Side-chain changes in a minibinder against a Pseudomonadota RNA methyltransferase

The methionine that begins the target chain lies within the binding site itself. With a nearby leucine and the face of a helix it forms a nonpolar surface, bordered by strands and loops that mix aromatic and charged side chains. The target is an RNA methyltransferase from Pseudomonadota, possibly a single domain of it, and the binder is a helical minibinder of 70 residues. All structures and outcomes described here are computed rather than measured, from predicted complexes assessed at their interface.

Target sequence: MCLGIPMQVVEVDGAFAWCEGRGRRERLNILWLGETSPGDWVYAVLGQAREKLTEQRVAEINLALDGLAAALQGETNLDAYFPDLTPPR

Starting binder sequence: MSERLRRVLRGLSPRMQRVFAEIYRAAMDALRGVGASEEELEEFDRQFADMLERLVDALRAIFNGEAAHQ

The two are predicted to dock like this:
Amino acid sequence: MCLGIPMQVVEVDGAFAWCEGRGRRERLNILWLGETSPGDWVYAVLGQAREKLTEQRVAEINLALDGLAAALQGETNLDAYFPDLTPPR
Amino acid sequence: MSERLRRVLRGLSPRMQRVFAEIYRAAMDALRGVGASEEELEEFDRQFADMLERLVDALRAIFNGEAAHQ
Repeated sequence: MCLGIPMQVVEVDGAFAWCEGRGRRERLNILWLGETSPGDWVYAVLGQAREKLTEQRVAEINLALDGLAAALQGETNLDAYFPDLTPPR
Repeated sequence: MSERLRRVLRGLSPRMQRVFAEIYRAAMDALRGVGASEEELEEFDRQFADMLERLVDALRAIFNGEAAHQ
């Protein structure tokens, strides 16, 4: 399944950038993003950086992806992944 | 987006509905961009709905247990 993931720009090289995220390192096409700098977060899908992400959106997307993966593995305690769906403790 | 997937999404909080809808849309747009057929797009929708339904069911089991306390 080709889900997009947040990745952080490490190095820019013209129309491409080396990015890292969720245990992967990829060279993404960044042509559509305009100015891009190391430290920026982007949403990577099929080798392309489709949009820049705020740190808040990165956290939300990664938490949702982590919780989905945990549920698919049969975990029954999902509190760590969805704290806004359960009381904070 | 299929009617089934839309119904499964409503089992999540509005915040999570927004996040997963964005993930779905980005994947569908990327699949269309590489020439995925309608059959391939329907299969992705079905697989996405299957995965999300398992998440929703797991979350409902947790909330039903906590709702019984209240």

The starting binder meets the target through its second and third helices. On helix 2, Val19, Phe20 and Ile23 lie along the target helix bearing Ile61, Ala64 and Leu68, while Arg15 and Glu22 form salt bridges with target Asp84 and Arg57, respectively. On helix 3, Phe44 and Met51 cover target Met1 and Leu3, and Leu55 and Leu59 extend the interface to target Phe82. Every change is made in the binder, and each trial is compared with the running best, initially the starting design.

Trial 1 makes p.Arg15Glu + p.Met51Phe + p.Ala58Ser, and computed binding goes down sharply. The variant cannot be placed reliably on the target, so only the old contacts offer clues. Glutamate would put a negative charge where Arg15 pairs with target Asp84, and a rigid ring may fit poorly where flexible Met51 lies among target Met1, Leu3, Leu68 and Leu72. Binder Ala58 only grazes target Leu78. The loss cannot be assigned to any one change.

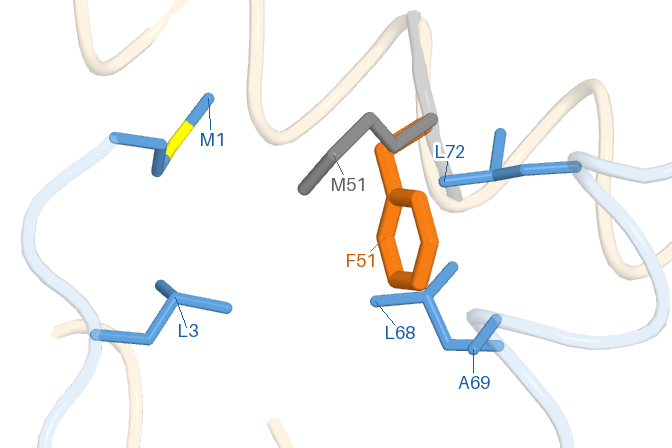
The p.Met51Phe change, overlaid on the earlier design's pose, with the old side chain in gray, the new one in orange and target Met1, Leu3, Leu68 and Leu72 in blue. The close-ups each come from a single predicted structure, whose polar contacts are dashed; the description keeps to bonds found in a majority of the models.

With p.Val19Lys, in trial 2, the design is far less likely to bind, by the model. The valine on helix 2 rests against target Glu60 and Ile61, whereas the lysine variant yields no dependable bound arrangement. A nearby glutamate might seem to invite a lysine, but the position probably needs a compact nonpolar group, and burying a charge there would cost it favorable contact with water.

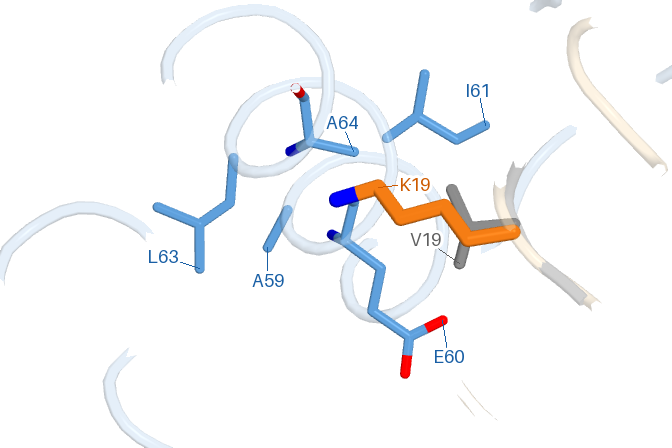
The p.Val19Lys change, overlaid on the earlier design's pose, beside target Glu60, Ile61 and Ala64.

Trial 3, p.Ala58Leu, leaves computed binding about the same. On helix 3, the leucine settles against target Ala71 and Leu78, where alanine only brushes the latter. The extra contact brings no evident benefit, and the starting design remains the running best.

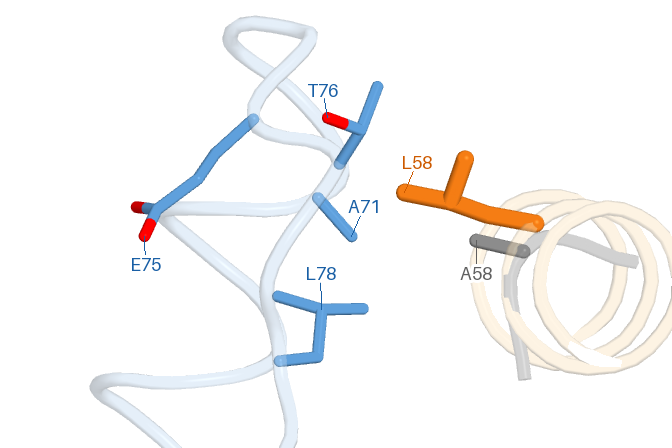
The p.Ala58Leu change with target Ala71, Glu75, Thr76 and Leu78.

In trial 4 the change is p.Ser13Pro, and computed binding goes up. Ser13, in the loop before helix 2, makes only glancing contact with target Asp84, while proline lies against target Leu85. Its ring offers a nonpolar surface and restricts the backbone, so it may both suit the leucine and steady the start of the helix. Pro13 is carried forward.

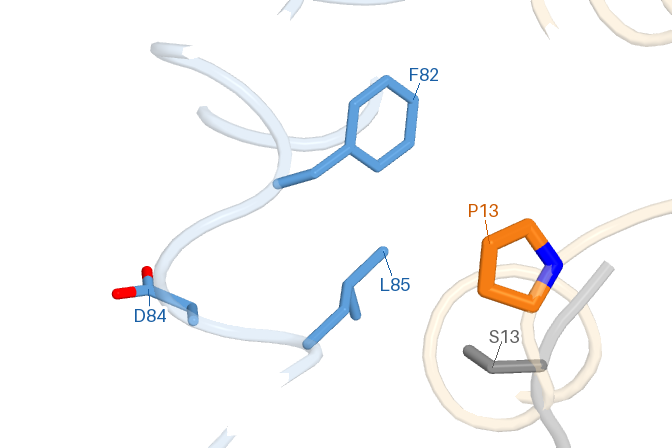
The p.Ser13Pro change beside target Phe82, Asp84 and Leu85.

Trial 5 introduces p.Ala26Trp, which makes the design far more likely to bind, by the model. From helix 2, alanine reaches only target Tyr43. Tryptophan keeps that contact, spreads across target Arg50, Glu51, Leu53 and Ile61, and forms a hydrogen bond with Glu51. The indole appears to fill a partly polar hollow, for which a broad ring with a hydrogen-bond donor is well suited. Nearby, binder Ile23 gains contact with target Tyr43, and binder Ala30 gains a backbone hydrogen bond to target Gln48. Trp26 joins Pro13 in the running best.

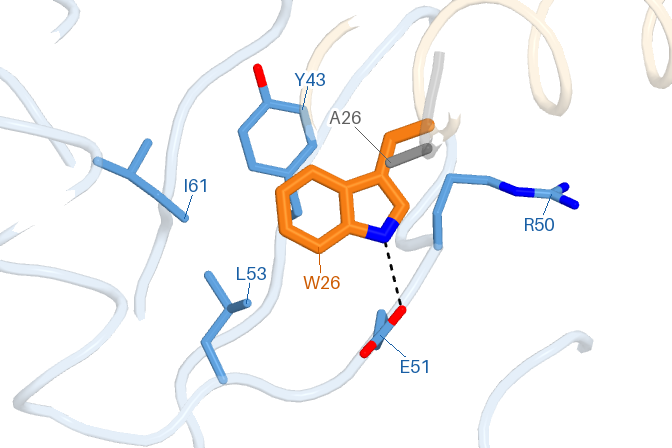
The p.Ala26Trp change among target Tyr43, Arg50, Glu51, Leu53 and Ile61.

For p.Phe20Tyr + p.Leu52Lys + p.Arg60Glu, in trial 6, computed binding goes down steeply. Tyr20 stays on target Ala64 and forms a hydrogen bond to its backbone, but gives up the phenylalanine's contact with target Leu68. On helix 3, Lys52 loses the leucine's faint contact with that same residue, and position 60 has no lasting contact in either form. Binder Trp26 also parts from target Arg50, and the bond to target Gln48 disappears. Added polarity at position 20 or 52 could disturb nonpolar packing, although this trial does not separate the changes.

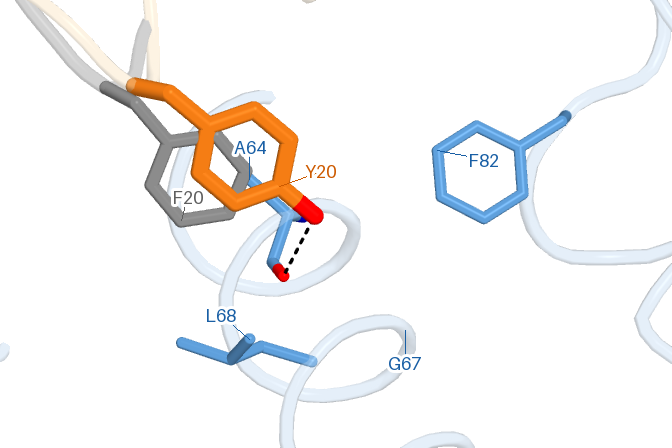
The p.Phe20Tyr change with target Ala64, Gly67, Leu68 and Phe82.

Trial 7 combines p.Ala27His + p.Gly33Asp + p.Ile62Gly, and computed binding goes up. On helix 2, His27 rests on target Val45, which alanine scarcely reaches. Asp33 replaces a glycine that has no regular partner, forming a salt bridge with target Arg50 and both touching and hydrogen bonding to target Trp32. On helix 3, Gly62 gives up the isoleucine's contact with target Leu78. Packing shifts elsewhere too, as binder Pro13 gains target Phe82 and binder Ile23 loses target Leu3 and Leu65. The polar contacts of Asp33 are a plausible source of the gain, but the credit belongs to the set, and all three changes are carried forward.

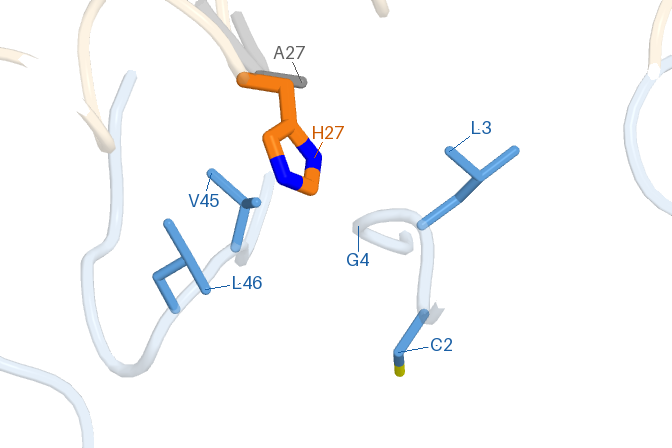
The p.Ala27His change near target Cys2, Leu3, Val45 and Leu46.

The p.Leu52Phe variant of trial 8 is much less likely to bind, by the model. Phenylalanine reaches target Leu3 and Leu68, making more direct contact than the leucine does. However, binder Pro13 loses target Phe82, binder Phe44 loses target Leu3, and binder Leu55 loses target Ala71. Such scattered losses suggest that the larger ring alters how the binder's helices sit together or against the target.

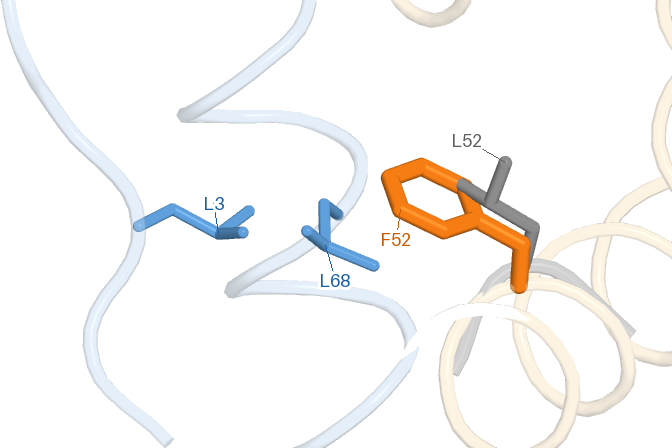
The p.Leu52Phe change beside target Leu3 and Leu68.

Trial 9 applies p.Leu52Lys + p.Arg54Gln + p.Phe63Thr, and computed binding goes down by a wide margin. Each of these helix 3 changes removes something. Lys52 makes no sustained contact, Gln54 still touches target Leu72 but lacks the arginine's hydrogen bond to its backbone, and Thr63 loses the ring's contact with target Pro87. Position 52 is again involved in a large drop, which fits a structural role for leucine there, though the other losses may also matter.

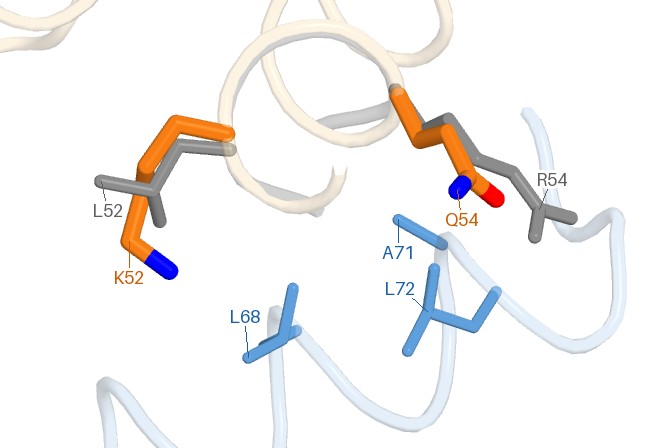
The p.Arg54Gln and p.Leu52Lys changes with target Leu68, Ala71 and Leu72.

After p.Ala30Gly, in trial 10, the design is about as likely to bind as before, by the model. Removing the methyl group ends the contact with target Leu46, but the backbone hydrogen bond to target Gln48 survives, and binder Ile23 regains target Leu65. The side chain at this point on helix 2 seems to contribute little. The running best keeps its alanine.

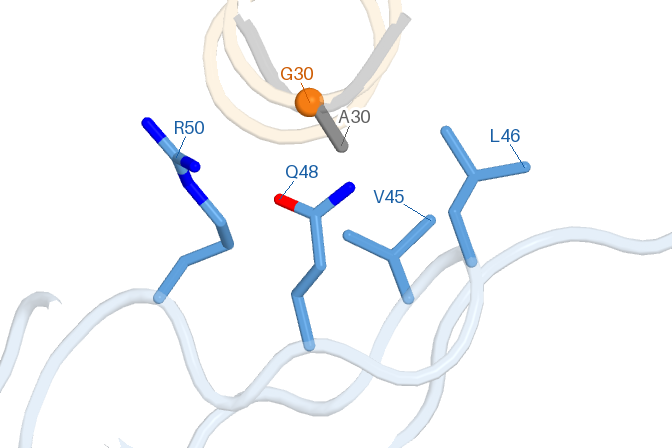
The p.Ala30Gly change with target Val45, Leu46, Gln48 and Arg50.

In trial 11, p.Ala30Glu + p.Phe44Leu + p.Leu55Val sends computed binding down. Glu30 stretches across target Val45, Leu46 and Gln48 and forms a salt bridge with target Arg50, while binder Asp33 loses its hydrogen bond to target Trp32. Leu44 keeps target Met1 but not Leu3, and Val55 retains target Leu68 and Ala71. Binder His27 gains contacts, including one to the backbone of target Gly4. The two acids may compete for the arginine, or valine may support helix 3 less well than leucine, but neither explanation is isolated here.

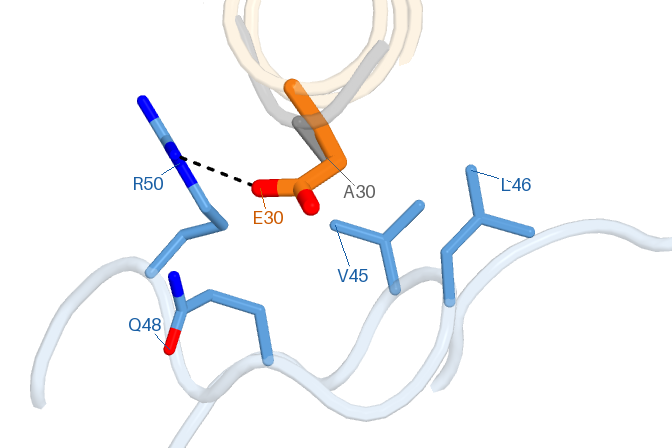
The p.Ala30Glu change with target Val45, Leu46, Gln48 and Arg50.

Trial 12 makes p.Trp26Asp, leaving the design far less likely to bind, by the model. Of the tryptophan's packing partners, aspartate retains only target Tyr43, and it brings a negative charge close to target Glu51, to which the indole donates a hydrogen bond. An emptied hollow and charge repulsion probably act together, in keeping with the advantage of tryptophan over alanine.

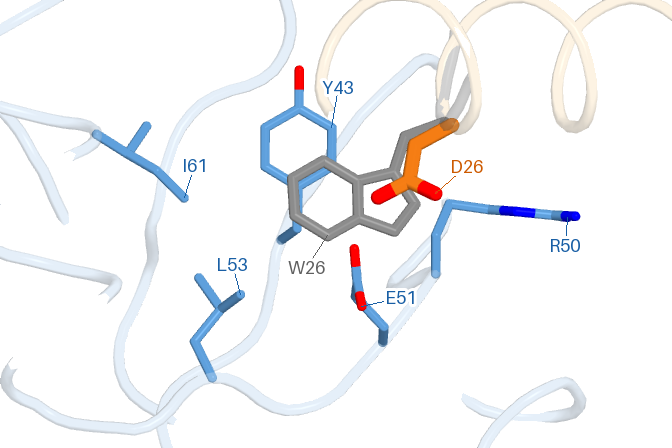
The p.Trp26Asp change among target Tyr43, Arg50, Glu51, Leu53 and Ile61.

With p.Met51Ile, in trial 13, computed binding holds roughly level. Isoleucine preserves the contacts with target Met1, Leu3 and Leu68 and loses only Leu72. This nonpolar patch apparently accepts another aliphatic side chain of similar volume. The running best retains Met51.

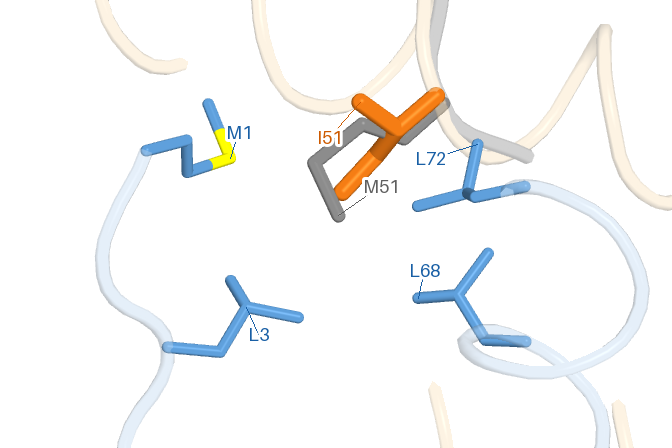
The p.Met51Ile change among target Met1, Leu3, Leu68 and Leu72.

Trial 14 introduces p.Ala30Gln, and computed binding is essentially unchanged. Glutamine extends beyond target Leu46 to lie on Val45, Gln48 and Arg50, with a hydrogen bond to the arginine. Meanwhile, the backbone bond to target Gln48 is lost, as is the bond from binder Asp33 to target Trp32. Gains and losses may cancel, and the change is not kept.

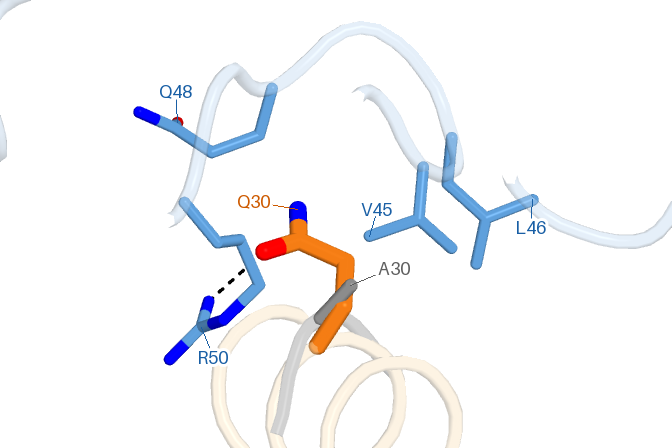
The p.Ala30Gln change with target Val45, Leu46, Gln48 and Arg50.

The combination p.Asp33Asn + p.Phe44Leu + p.Met51Tyr, in trial 15, is far less likely to bind, by the model. Neutral Asn33 still touches target Trp32, but exchanges the hydrogen bond to it and the salt bridge with target Arg50 for a bond to target Gln48. Leu44 and Tyr51 both lose target Leu3, although binder His27 now reaches it. The missing charge and the poorer cover of that leucine are both possible causes. As in trial 1, an aromatic ring at position 51 accompanies a large drop without being tested alone.

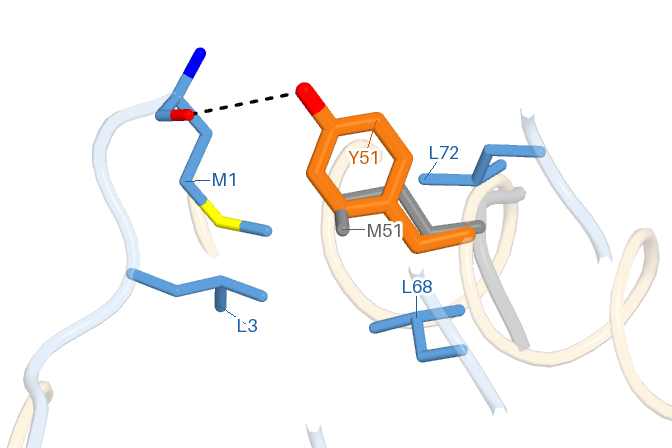
The p.Met51Tyr change among target Met1, Leu3, Leu68 and Leu72.

In trial 16, p.Asp29Trp takes computed binding down. Both the old and the new side chain on helix 2 merely skim target Arg50, so the added bulk finds no surface to cover. Around it, binder Trp26 loses contact with that arginine, and the hydrogen bonds to target Gln48 and Trp32 disappear. The ring seems to unsettle its neighbors, even though binder Ala30 regains target Val45.

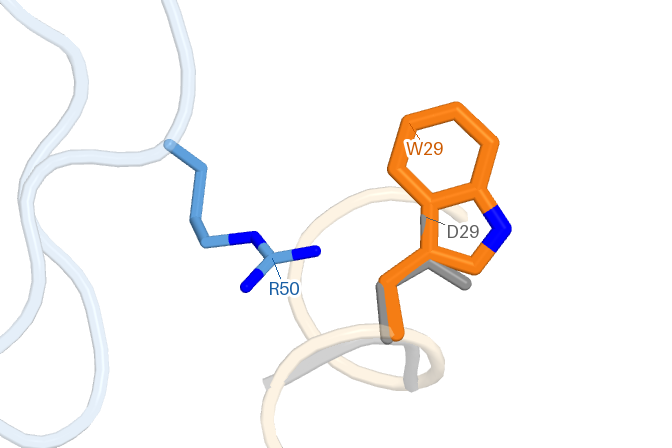
The p.Asp29Trp change beside target Arg50.

Trial 17, p.His27Arg, gives a design about equally likely to bind, by the model. Arginine keeps the histidine's contact with target Val45, adds target Leu3 and forms a hydrogen bond to the backbone of target Cys2. The contacts alone do not explain why no gain follows. His27 stays in the running best.

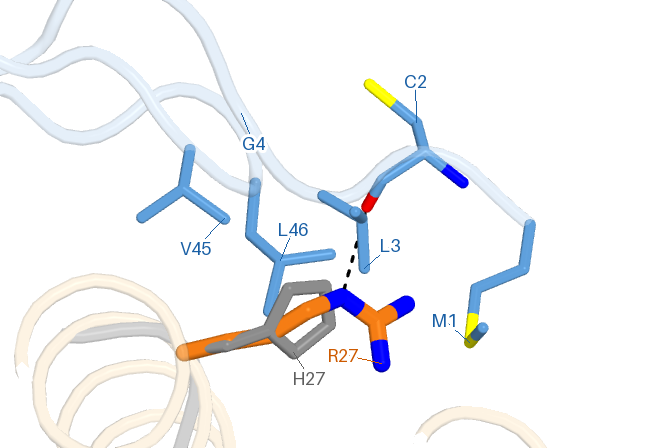
The p.His27Arg change near target Cys2, Leu3, Val45 and Leu46.

For p.Arg15Ala + p.Asp29Asn + p.Phe44Asp, in trial 18, computed binding hardly moves. Ala15 gives up the salt bridge with target Asp84, Asn29 remains at the fringe of target Arg50, and Asp44 touches target Met1 but no longer Leu3. Binder His27 shifts from target Val45 to Met1, and binder Gln47 gains a hydrogen bond to that methionine's backbone. These new contacts may compensate, or Arg15 and Phe44 may matter less than their contacts suggest. None of the changes is carried forward.

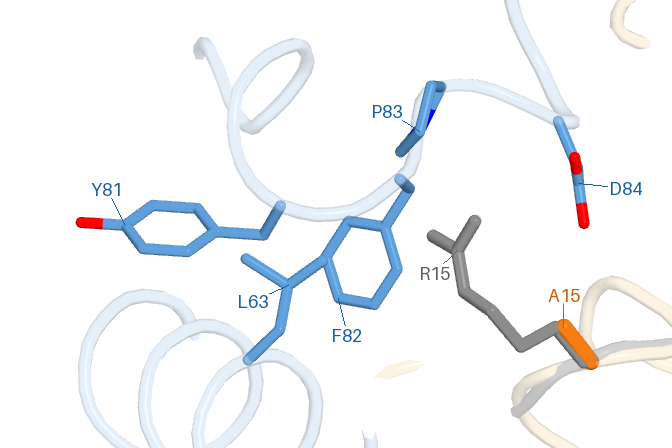
The p.Arg15Ala change near target Tyr81, Phe82, Pro83 and Asp84.

Trial 19 makes p.Arg15Met + p.Phe20Ile + p.Ala30Gln, and computed binding goes down heavily. Met15 has no stable partner in place of target Asp84, and Gln30 behaves much as in trial 14. Ile20 loses target Leu68 and only just reaches Ala64, both of which the phenylalanine covers. Since Gln30 is tolerated alone and the salt bridge is dispensable in trial 18, the missing ring is the likeliest cause, although this remains an inference.

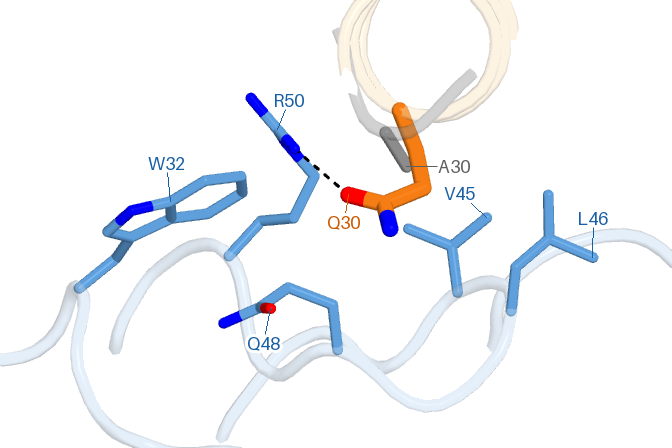
The p.Ala30Gln change with target Trp32, Val45, Leu46, Gln48 and Arg50.

The best design overall is that of trial 7, which carries p.Ser13Pro + p.Ala26Trp + p.Ala27His + p.Gly33Asp + p.Ile62Gly. By the model it is far more likely to bind than the starting design, and its interface is predicted with confidence.

Final binder sequence: MSERLRRVLRGLPPRMQRVFAEIYRWHMDALRDVGASEEELEEFDRQFADMLERLVDALRAGFNGEAAHQ

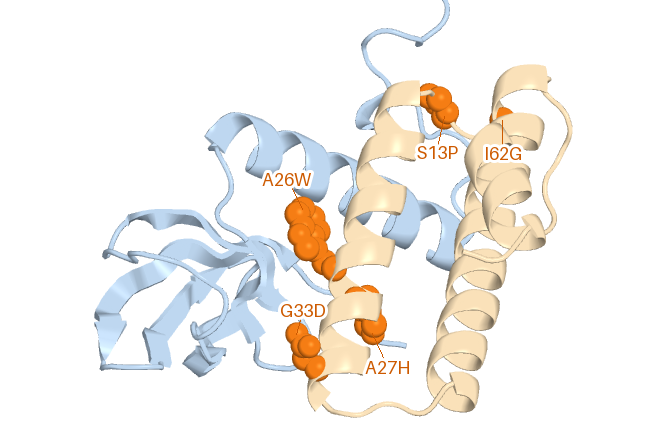
The whole final complex, with the target in pale blue, the binder in pale orange and the side chains that differ from the start as orange spheres.

Against this target, the predictions favor a closely fitted nonpolar interface with polar contacts at its border. The clearest preference is for tryptophan at binder position 26, lying between target Tyr43, Leu53 and Ile61 and donating a hydrogen bond to target Glu51. Proline is favored at position 13, beside target Leu85, as are valine over lysine at 19 and leucine over phenylalanine at 52. With less certainty, because the evidence comes from combined changes, the predictions favor phenylalanine at 20, over target Ala64 and Leu68, and aspartate at 33, beside target Trp32 and Arg50, in company with binder His27 and Gly62. At position 51, either methionine or isoleucine serves to cover the target's amino terminus.

The predictions disfavor lysine at binder position 19, a small or acidic side chain at 26, and a bulky ring at 29 or 52. Lysine at 52, aromatic rings at 51, and tyrosine or isoleucine at 20 are also suspect. Binder positions 27, 30 and 58 tolerate some variety, but the extra contacts made there by single changes leave computed binding where it is. A new contact is therefore best judged together with what happens to the existing contacts around it.